Client: The target is a chitin-binding type-2 domain-containing protein from Thermomonosporaceae, possibly just one domain of it: MHTTLSKLTATAAAAVALTSLYPAAAHAGQAVRSFVYKGQTCEDHSYDRTASYHCWAGPPDAQMYQTQARCSDGSYKHGNYEWYTSKYFSLVSCPPGTSVTWSRPEPQYD

The starting minibinder is: MTRKEAYRRYDSMTKEELLKALAGSTSPVAIKYRKILEALPATIKGESAREIAFRRGEVTGEEINEVVRLLQ

The two are predicted to dock like this:
């Protein structure tokens, strides 16, 4: 199981009493980690060969986003477009036998 | 119609509405997508349809954008 730098963008935004440190994240059984990128608030839900993001807030001049990834074979892949208000994630998989080397959710500016 | 408006319309459309809207297109992507839609449950709507097709690897994100663009 590879841990990528893209997972580092998930900040421990676990709740309320967590500001000083967040042992409360263990209370939920699974910490919710969010991060900010280009005015978006997102969670990294990547797994295996799949780059996956759920963004629920975005910059004022974008209402959709798209996950983009680079694979270990040097290719770039573009995932589905998704609304910041949608329950669905934007995700893209790299081909079998390859891995995600870099990924990000990109705002689709108006 | 902007891309945003086209996606909002597409995502709210029923399977029947989508098939009707794409029926006149000779675009290879539209022909492919109609076949995919035909295999989905009758109650499905656009947002779910594109997510299922994408997750199954049946279309790329660019192909979905082209289908949605045909509604502009």
């Amino acid at each position: 199981m590879h841990t990528t730098l893209s997972k580092l963008t998930a900040t421990a935004a676990a709740a309320v009493a967590l500001t000083s440190l967040y042992p409360a994240a263990a209370h939920a059984g699974q910490a919710v980690r969010s991060f900010v990128y280009k005015g978006q608030t997102c969670e990294d839900h990547s797994y295996d060969r799949t780059a996956s993001y759920h963004c629920w807030a975005g910059p004022p001049d974008a209402q959709m986003y798209q996950t983009q990834a680079r694979c270990s074979d040097g290719s770039y892949k573009h995932g589905n477009y998704e609304w910041y208000t949608s329950k669905y994630f934007s995700l893209v998989s790299c081909p079998p036998g390859t891995s995600v080397t870099w990924s990000r959710p990109e705002p689709q500016y108006d | 119609m902007t891309r945003k408006e086209a996606y909002r319309r597409y995502d709210s459309m029923t399977k029947e509405e989508l098939l009707k809207a794409l029926a006149g297109s000779t675009s290879p992507v539209a022909i492919k997508y109609r076949k995919i839609l035909e295999a989905l449950p009758a109650t499905i709507k656009g947002e779910s349809a594109r997510e299922i097709a994408f997750r199954r690897g049946e279309v790329t994100g660019e192909e979905i954008n082209e289908v949605v663009r045909l509604l502009q």

Consultant: All structures and effects on binding discussed here are computed estimates, untested by experiment.

Client: For the first round, classify G61Y as affinity-enhancing, affinity-reducing or neutral.

Consultant: Affinity-reducing, by prediction. Gly61, in binder helix 5, only grazes the target's His78, Gly79 and Asn80. With tyrosine, the complex cannot be modeled reliably, perhaps because a ring needs room that glycine does not. The starting design remains our template, the best so far.

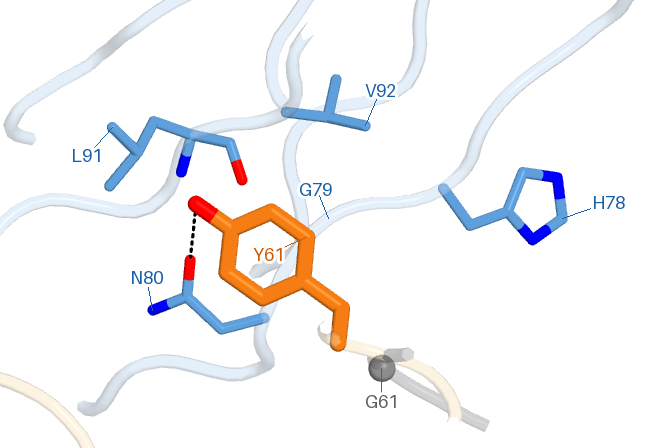
G61Y near target His78, Gly79 and Asn80, with the old residue gray, the new one orange and the target's residues blue. Here and below, any dashes link polar atoms that lie close in one sampled model; the description keeps to bonds found in a majority of the models.

Client: What would you anticipate from D11S?

Consultant: A large predicted decline. Asp11, in binder helix 1, hydrogen-bonds to the target's Trp83, and with serine the binder's placement becomes uncertain. A shorter, uncharged side chain is probably a poorer partner for the indole NH.

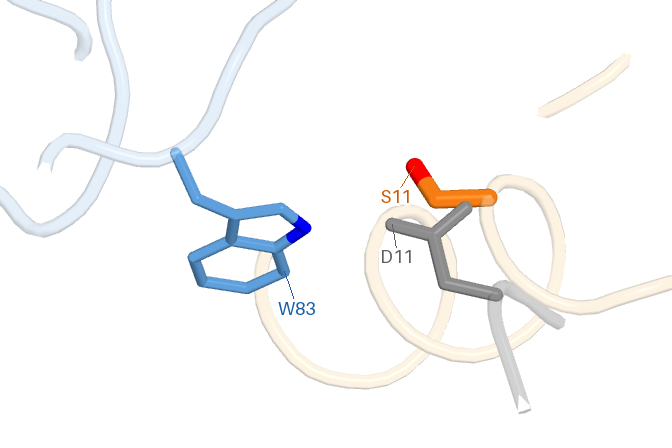
D11S beside target Trp83.

Client: Tighter or looser binding after E62Q?

Consultant: Looser, the models suggest. Glu62, in binder helix 5, rests against the target's His78. Glutamine has nearly the same shape yet yields no dependable complex, hinting that the negative charge matters.

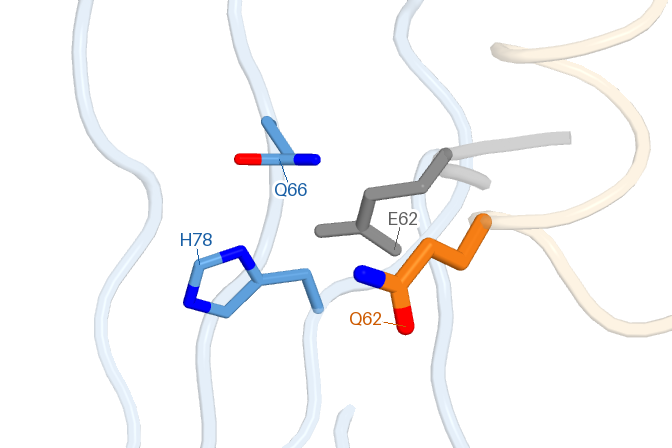
E62Q near target Gln66 and His78.

Client: Predict the consequence of E62K for target engagement.

Consultant: Probably much weaker engagement. Lysine reverses the charge beside target His78, and no convincing arrangement emerges. Since removing the charge hurts and reversing it hurts more, I infer that an acid suits this spot.

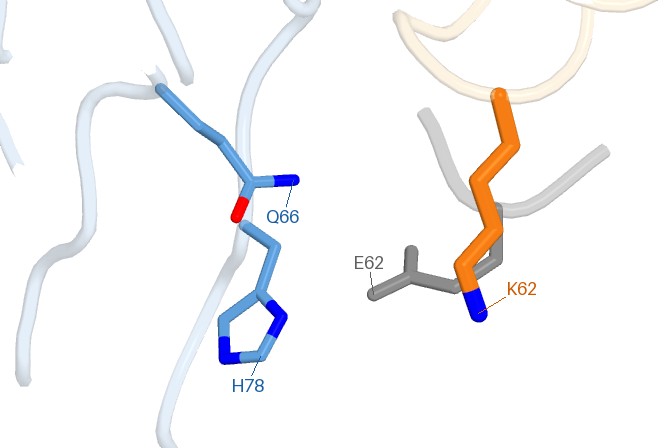
E62K near target Gln66 and His78.

Client: Hypothetically, would G61M make binding worse or better?

Consultant: Worse, as modeled. Methionine is more flexible than tyrosine, but it too replaces glycine's light touch on the target's His78 to Asn80 stretch with an uncertain fit. There may be little room for any sizable side chain.

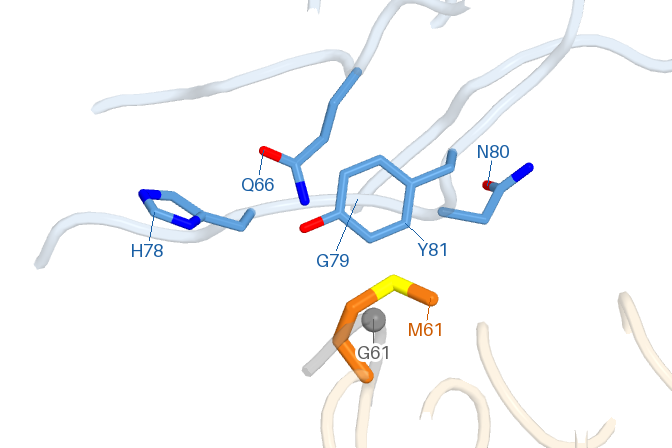
G61M near target His78, Gly79, Asn80 and Tyr81.

Client: How would you classify F54N?

Consultant: As predicted to enhance affinity. Phe54, in binder helix 4, lies against the target's Asn80 and Leu91. Asparagine keeps the Leu91 contact and hydrogen-bonds to Asn80, plausibly giving that polar amide a better partner than a phenyl ring. F54N enters the template.

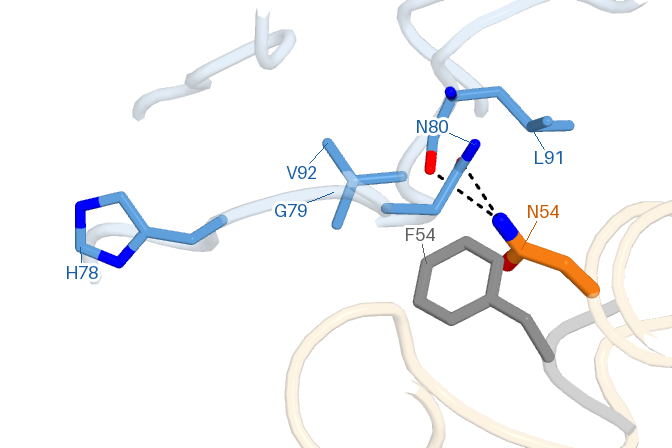
F54N with target Asn80, Leu91 and their neighbors.

Client: If you tried K15R, what would you expect?

Consultant: Essentially no change in predicted binding. Neither lysine nor arginine at this position in binder helix 2 makes a lasting contact with the target, and the charge is the same. The template keeps Lys15.

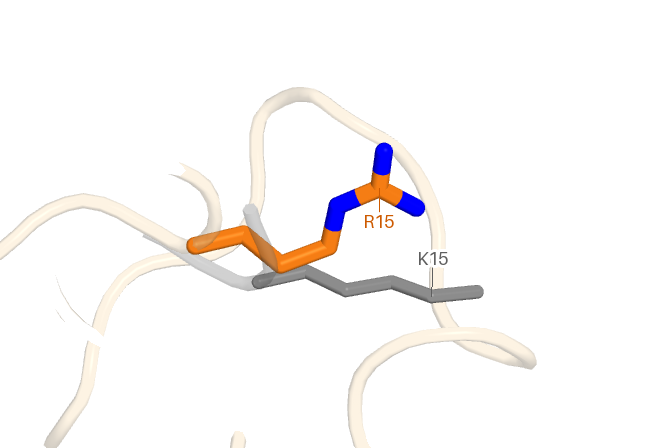
K15R, with no target residue close enough to be drawn.

Client: Does N65V tighten or loosen binding?

Consultant: It is predicted to loosen it greatly. Asn65, in binder helix 5, sits against the target's Tyr81, while the valine variant has no trustworthy docking arrangement. Valine's branched, nonpolar shape may fit poorly where the small amide sits.

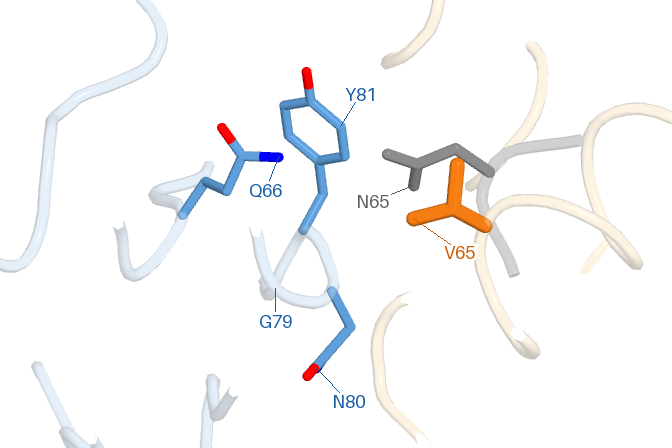
N65V near target Asn80 and Tyr81.

Client: What does R50K do to engagement?

Consultant: Probably weakens it sharply. Arg50, in binder helix 4, forms a salt bridge with the target's Glu82 and a hydrogen bond to the Tyr81 backbone. Lysine keeps only the salt bridge. Elsewhere, binder Arg3 loses its hydrogen bond to Tyr81, while binder Arg55 meets target Leu91. Arginine's broad guanidinium group can serve several partners at once, which may be what lysine lacks.

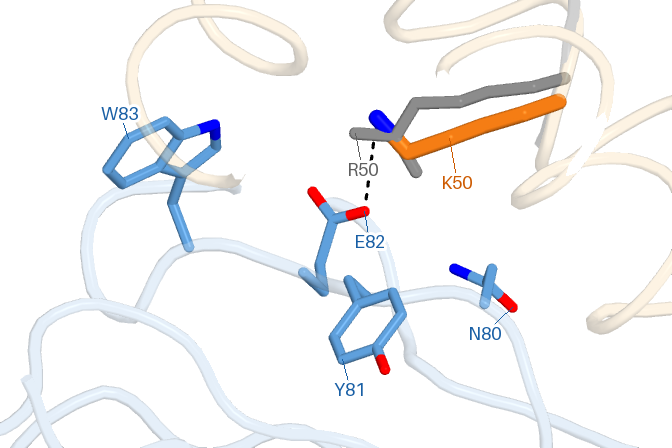
R50K beside target Tyr81 and Glu82.

Client: Would N65H make the binder worse or better?

Consultant: Much worse, in the predictions. Histidine still touches target Tyr81 as asparagine does, although binder Arg3 loses its hydrogen bond to that tyrosine. The larger ring may disturb the local fit, but the contacts don't fully explain so large a drop.

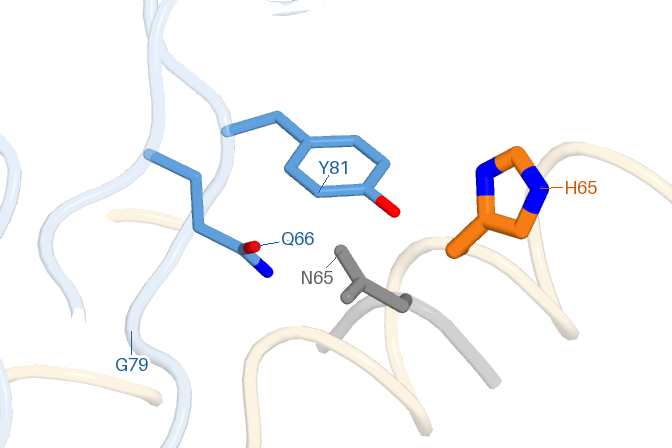
N65H near target Gln66, Gly79 and Tyr81.

Client: Is K4A affinity-enhancing, affinity-reducing or neutral?

Consultant: Affinity-enhancing, as computed. Lys4, in binder helix 1, touches the target's Trp83, hydrogen-bonds to Gln63 and forms a salt bridge with Asp110. Alanine keeps the Trp83 contact and bonds to Asp110 through its backbone instead.

The binder's neighboring residues adjust: Thr2 meets Asp110, the Arg3 backbone hydrogen-bonds to it, and Arg8 takes over the bond to Gln63, though Arg3 loses its bond to Tyr81. A small side chain seems to let the start of the helix settle against Asp110, where exposed backbone NH groups suit a carboxylate. K4A joins F54N in the template.

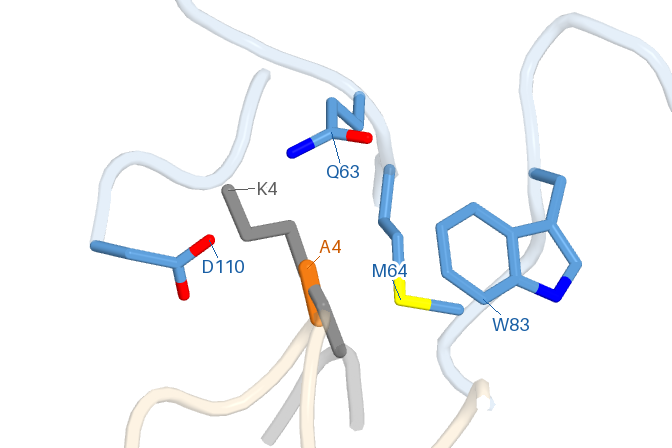
K4A among target Gln63, Met64, Trp83 and Asp110.

Client: What outcome would you anticipate for S48K?

Consultant: Little or no change in modeled binding. Ser48, in binder helix 4, just brushes the target's Tyr88 in this template. Lysine lies more fully against the ring without evident benefit, so serine stays.

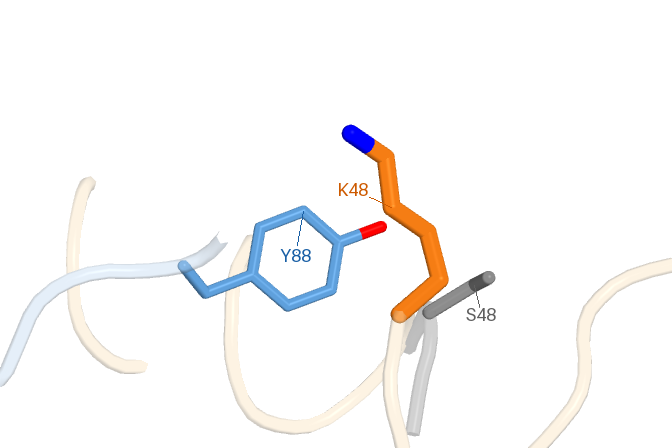
S48K beside target Tyr88.

Client: Tighter or looser with R50I?

Consultant: Far looser, by prediction. Isoleucine can supply neither arginine's salt bridge to target Glu82 nor its hydrogen bond to the Tyr81 backbone, and the models give no credible complex. This site appears to need polar partners.

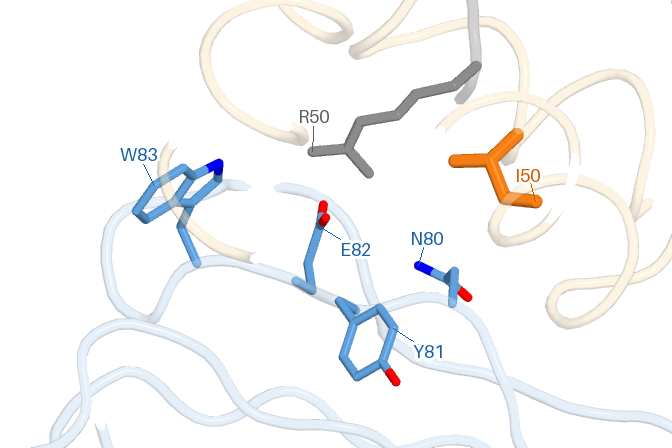
R50I near target Tyr81 and Glu82.

Client: Predict how Y7S affects engagement.

Consultant: Probably much weaker engagement. Tyr7, in binder helix 1, nestles against the target's Met64, Tyr81 and Trp83. Serine still touches Met64 and Trp83 but loses Tyr81. Binder Arg3 gains a salt bridge to target Asp110 and a bond to the Tyr109 backbone, and binder Asn54 gains contact with target Leu91. Those gains apparently cannot replace a large ring in this hydrophobic patch.

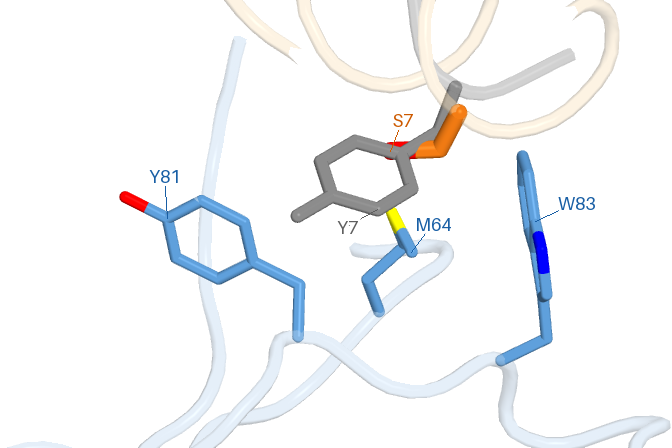
Y7S among target Met64, Tyr81 and Trp83.

Client: Hypothetically, is S48M worse or better for binding?

Consultant: Worse, the models say. Methionine only skims target Tyr88, just as serine does. The contacts don't explain the decline, and since lysine is tolerated, length alone is an unlikely cause.

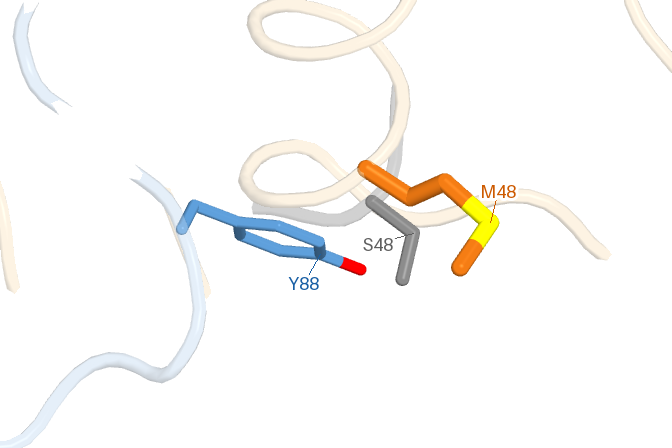
S48M beside target Tyr88.

Client: Which class does E51S fall into?

Consultant: Affinity-enhancing, in the predictions. Glutamate and serine at this position in binder helix 4 both lie against target Tyr88, so the contacts offer no clear reason. Glu51 is close to the target's Glu82 in the starting model, so shedding a negative charge may ease repulsion. The template now carries K4A+E51S+F54N.

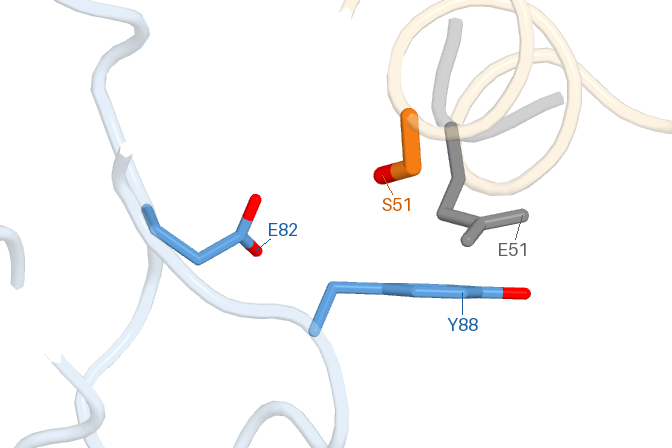
E51S near target Glu82 and Tyr88.

Client: If you tried N65K, what would follow?

Consultant: A steep predicted decline. Asparagine's contact with target Tyr81 gives way to a complex that cannot be placed with any certainty. Valine, histidine and lysine all fare badly here, suggesting a need for asparagine's particular size and polarity.

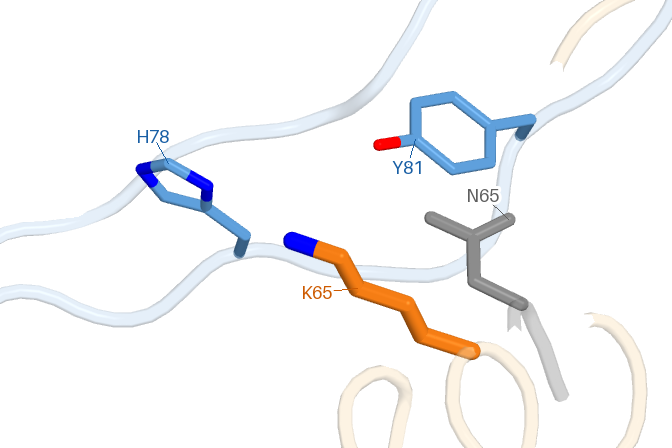
N65K near target His78 and Tyr81.

Client: On the present template, does R50K bind tighter or looser?

Consultant: Much looser, as modeled. This time lysine holds neither target Glu82 nor the Tyr81 backbone, and the binder shifts. Its Thr2 and Arg3 backbone release target Asp110, although Arg3 forms a salt bridge there instead. Binder Ala4 moves from target Trp83 to Gln63, and binder Asp11 ends up near the like-charged Glu82. Arg50 thus seems to help position the whole binder.

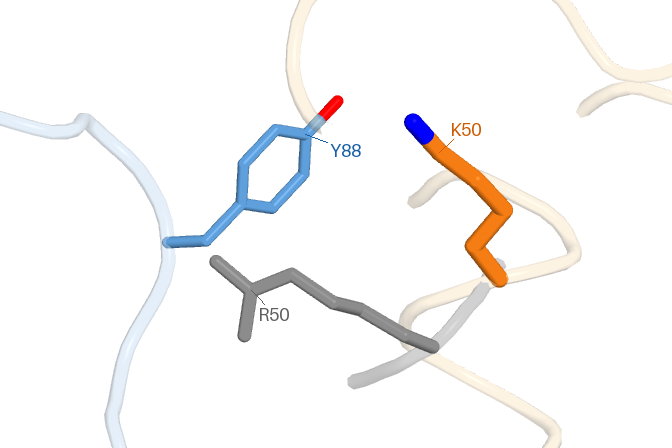
R50K with target Tyr88, the old binder laid onto the new pose.

Client: What consequence do you predict for R50Y?

Consultant: Probably far weaker engagement. Tyrosine leans on target Asn80 and gives up arginine's links to Tyr81 and Glu82. Binder Glu62 gains a hydrogen bond to the target's His78 backbone, but the binder loses the contacts of Arg3 with Met64, Tyr7 with Trp83 and Glu47 with Ser86. Like the other replacements, tyrosine seems unable to do both of arginine's jobs.

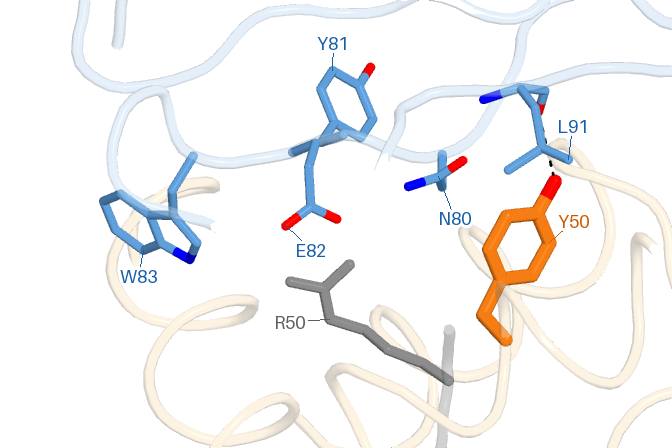
R50Y near target Asn80, Tyr81 and Glu82.

Client: Which design comes out best overall?

Consultant: K4A+E51S+F54N, which has a confidently modeled interface and is predicted to bind far better than the start: MTRAEAYRRYDSMTKEELLKALAGSTSPVAIKYRKILEALPATIKGESARSIANRRGEVTGEEINEVVRLLQ

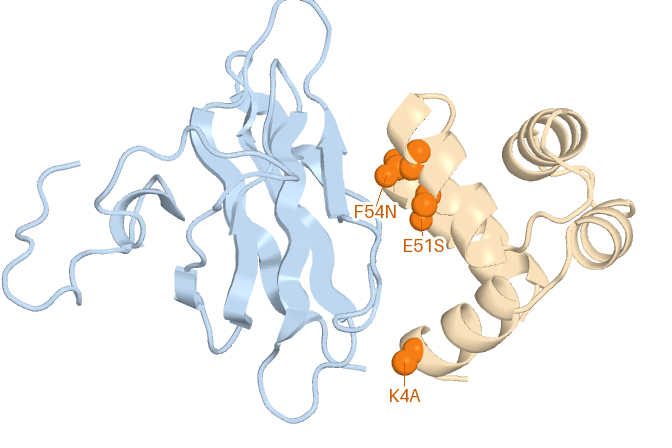
The final complex, with the target pale blue, the binder pale orange and the side chains that differ from the start as orange spheres.

Client: So what does this target want from a binder?

Consultant: In binder helix 1, the predictions favor a large aromatic at position 7 against the target's Met64, Tyr81 and Trp83, and aspartate at 11 to hydrogen-bond with Trp83. They favor a small residue at 4, with the binder's backbone meeting target Asp110 and its Arg8 reaching target Gln63.

In helix 4, they favor arginine at 50 to hold both target Glu82 and the Tyr81 backbone. Small polar residues suit its neighbors: serine at 51 by target Tyr88, and asparagine at 54 by target Asn80, though the latter is a simple contact without a hydrogen bond in the final model. Ser48 hydrogen-bonds to Tyr88 in that model, and lysine is tolerated in its place. In helix 5, they favor asparagine at 65 against target Tyr81, along with Gly61 and Glu62, although those two are not among the final model's main contacts.

The predictions argue against bulk at 61, removing or reversing the charge at 62, methionine at 48, and serine at 7 or 11. They disfavor every replacement tried for Asn65 and Arg50, even the seemingly conservative lysine for arginine.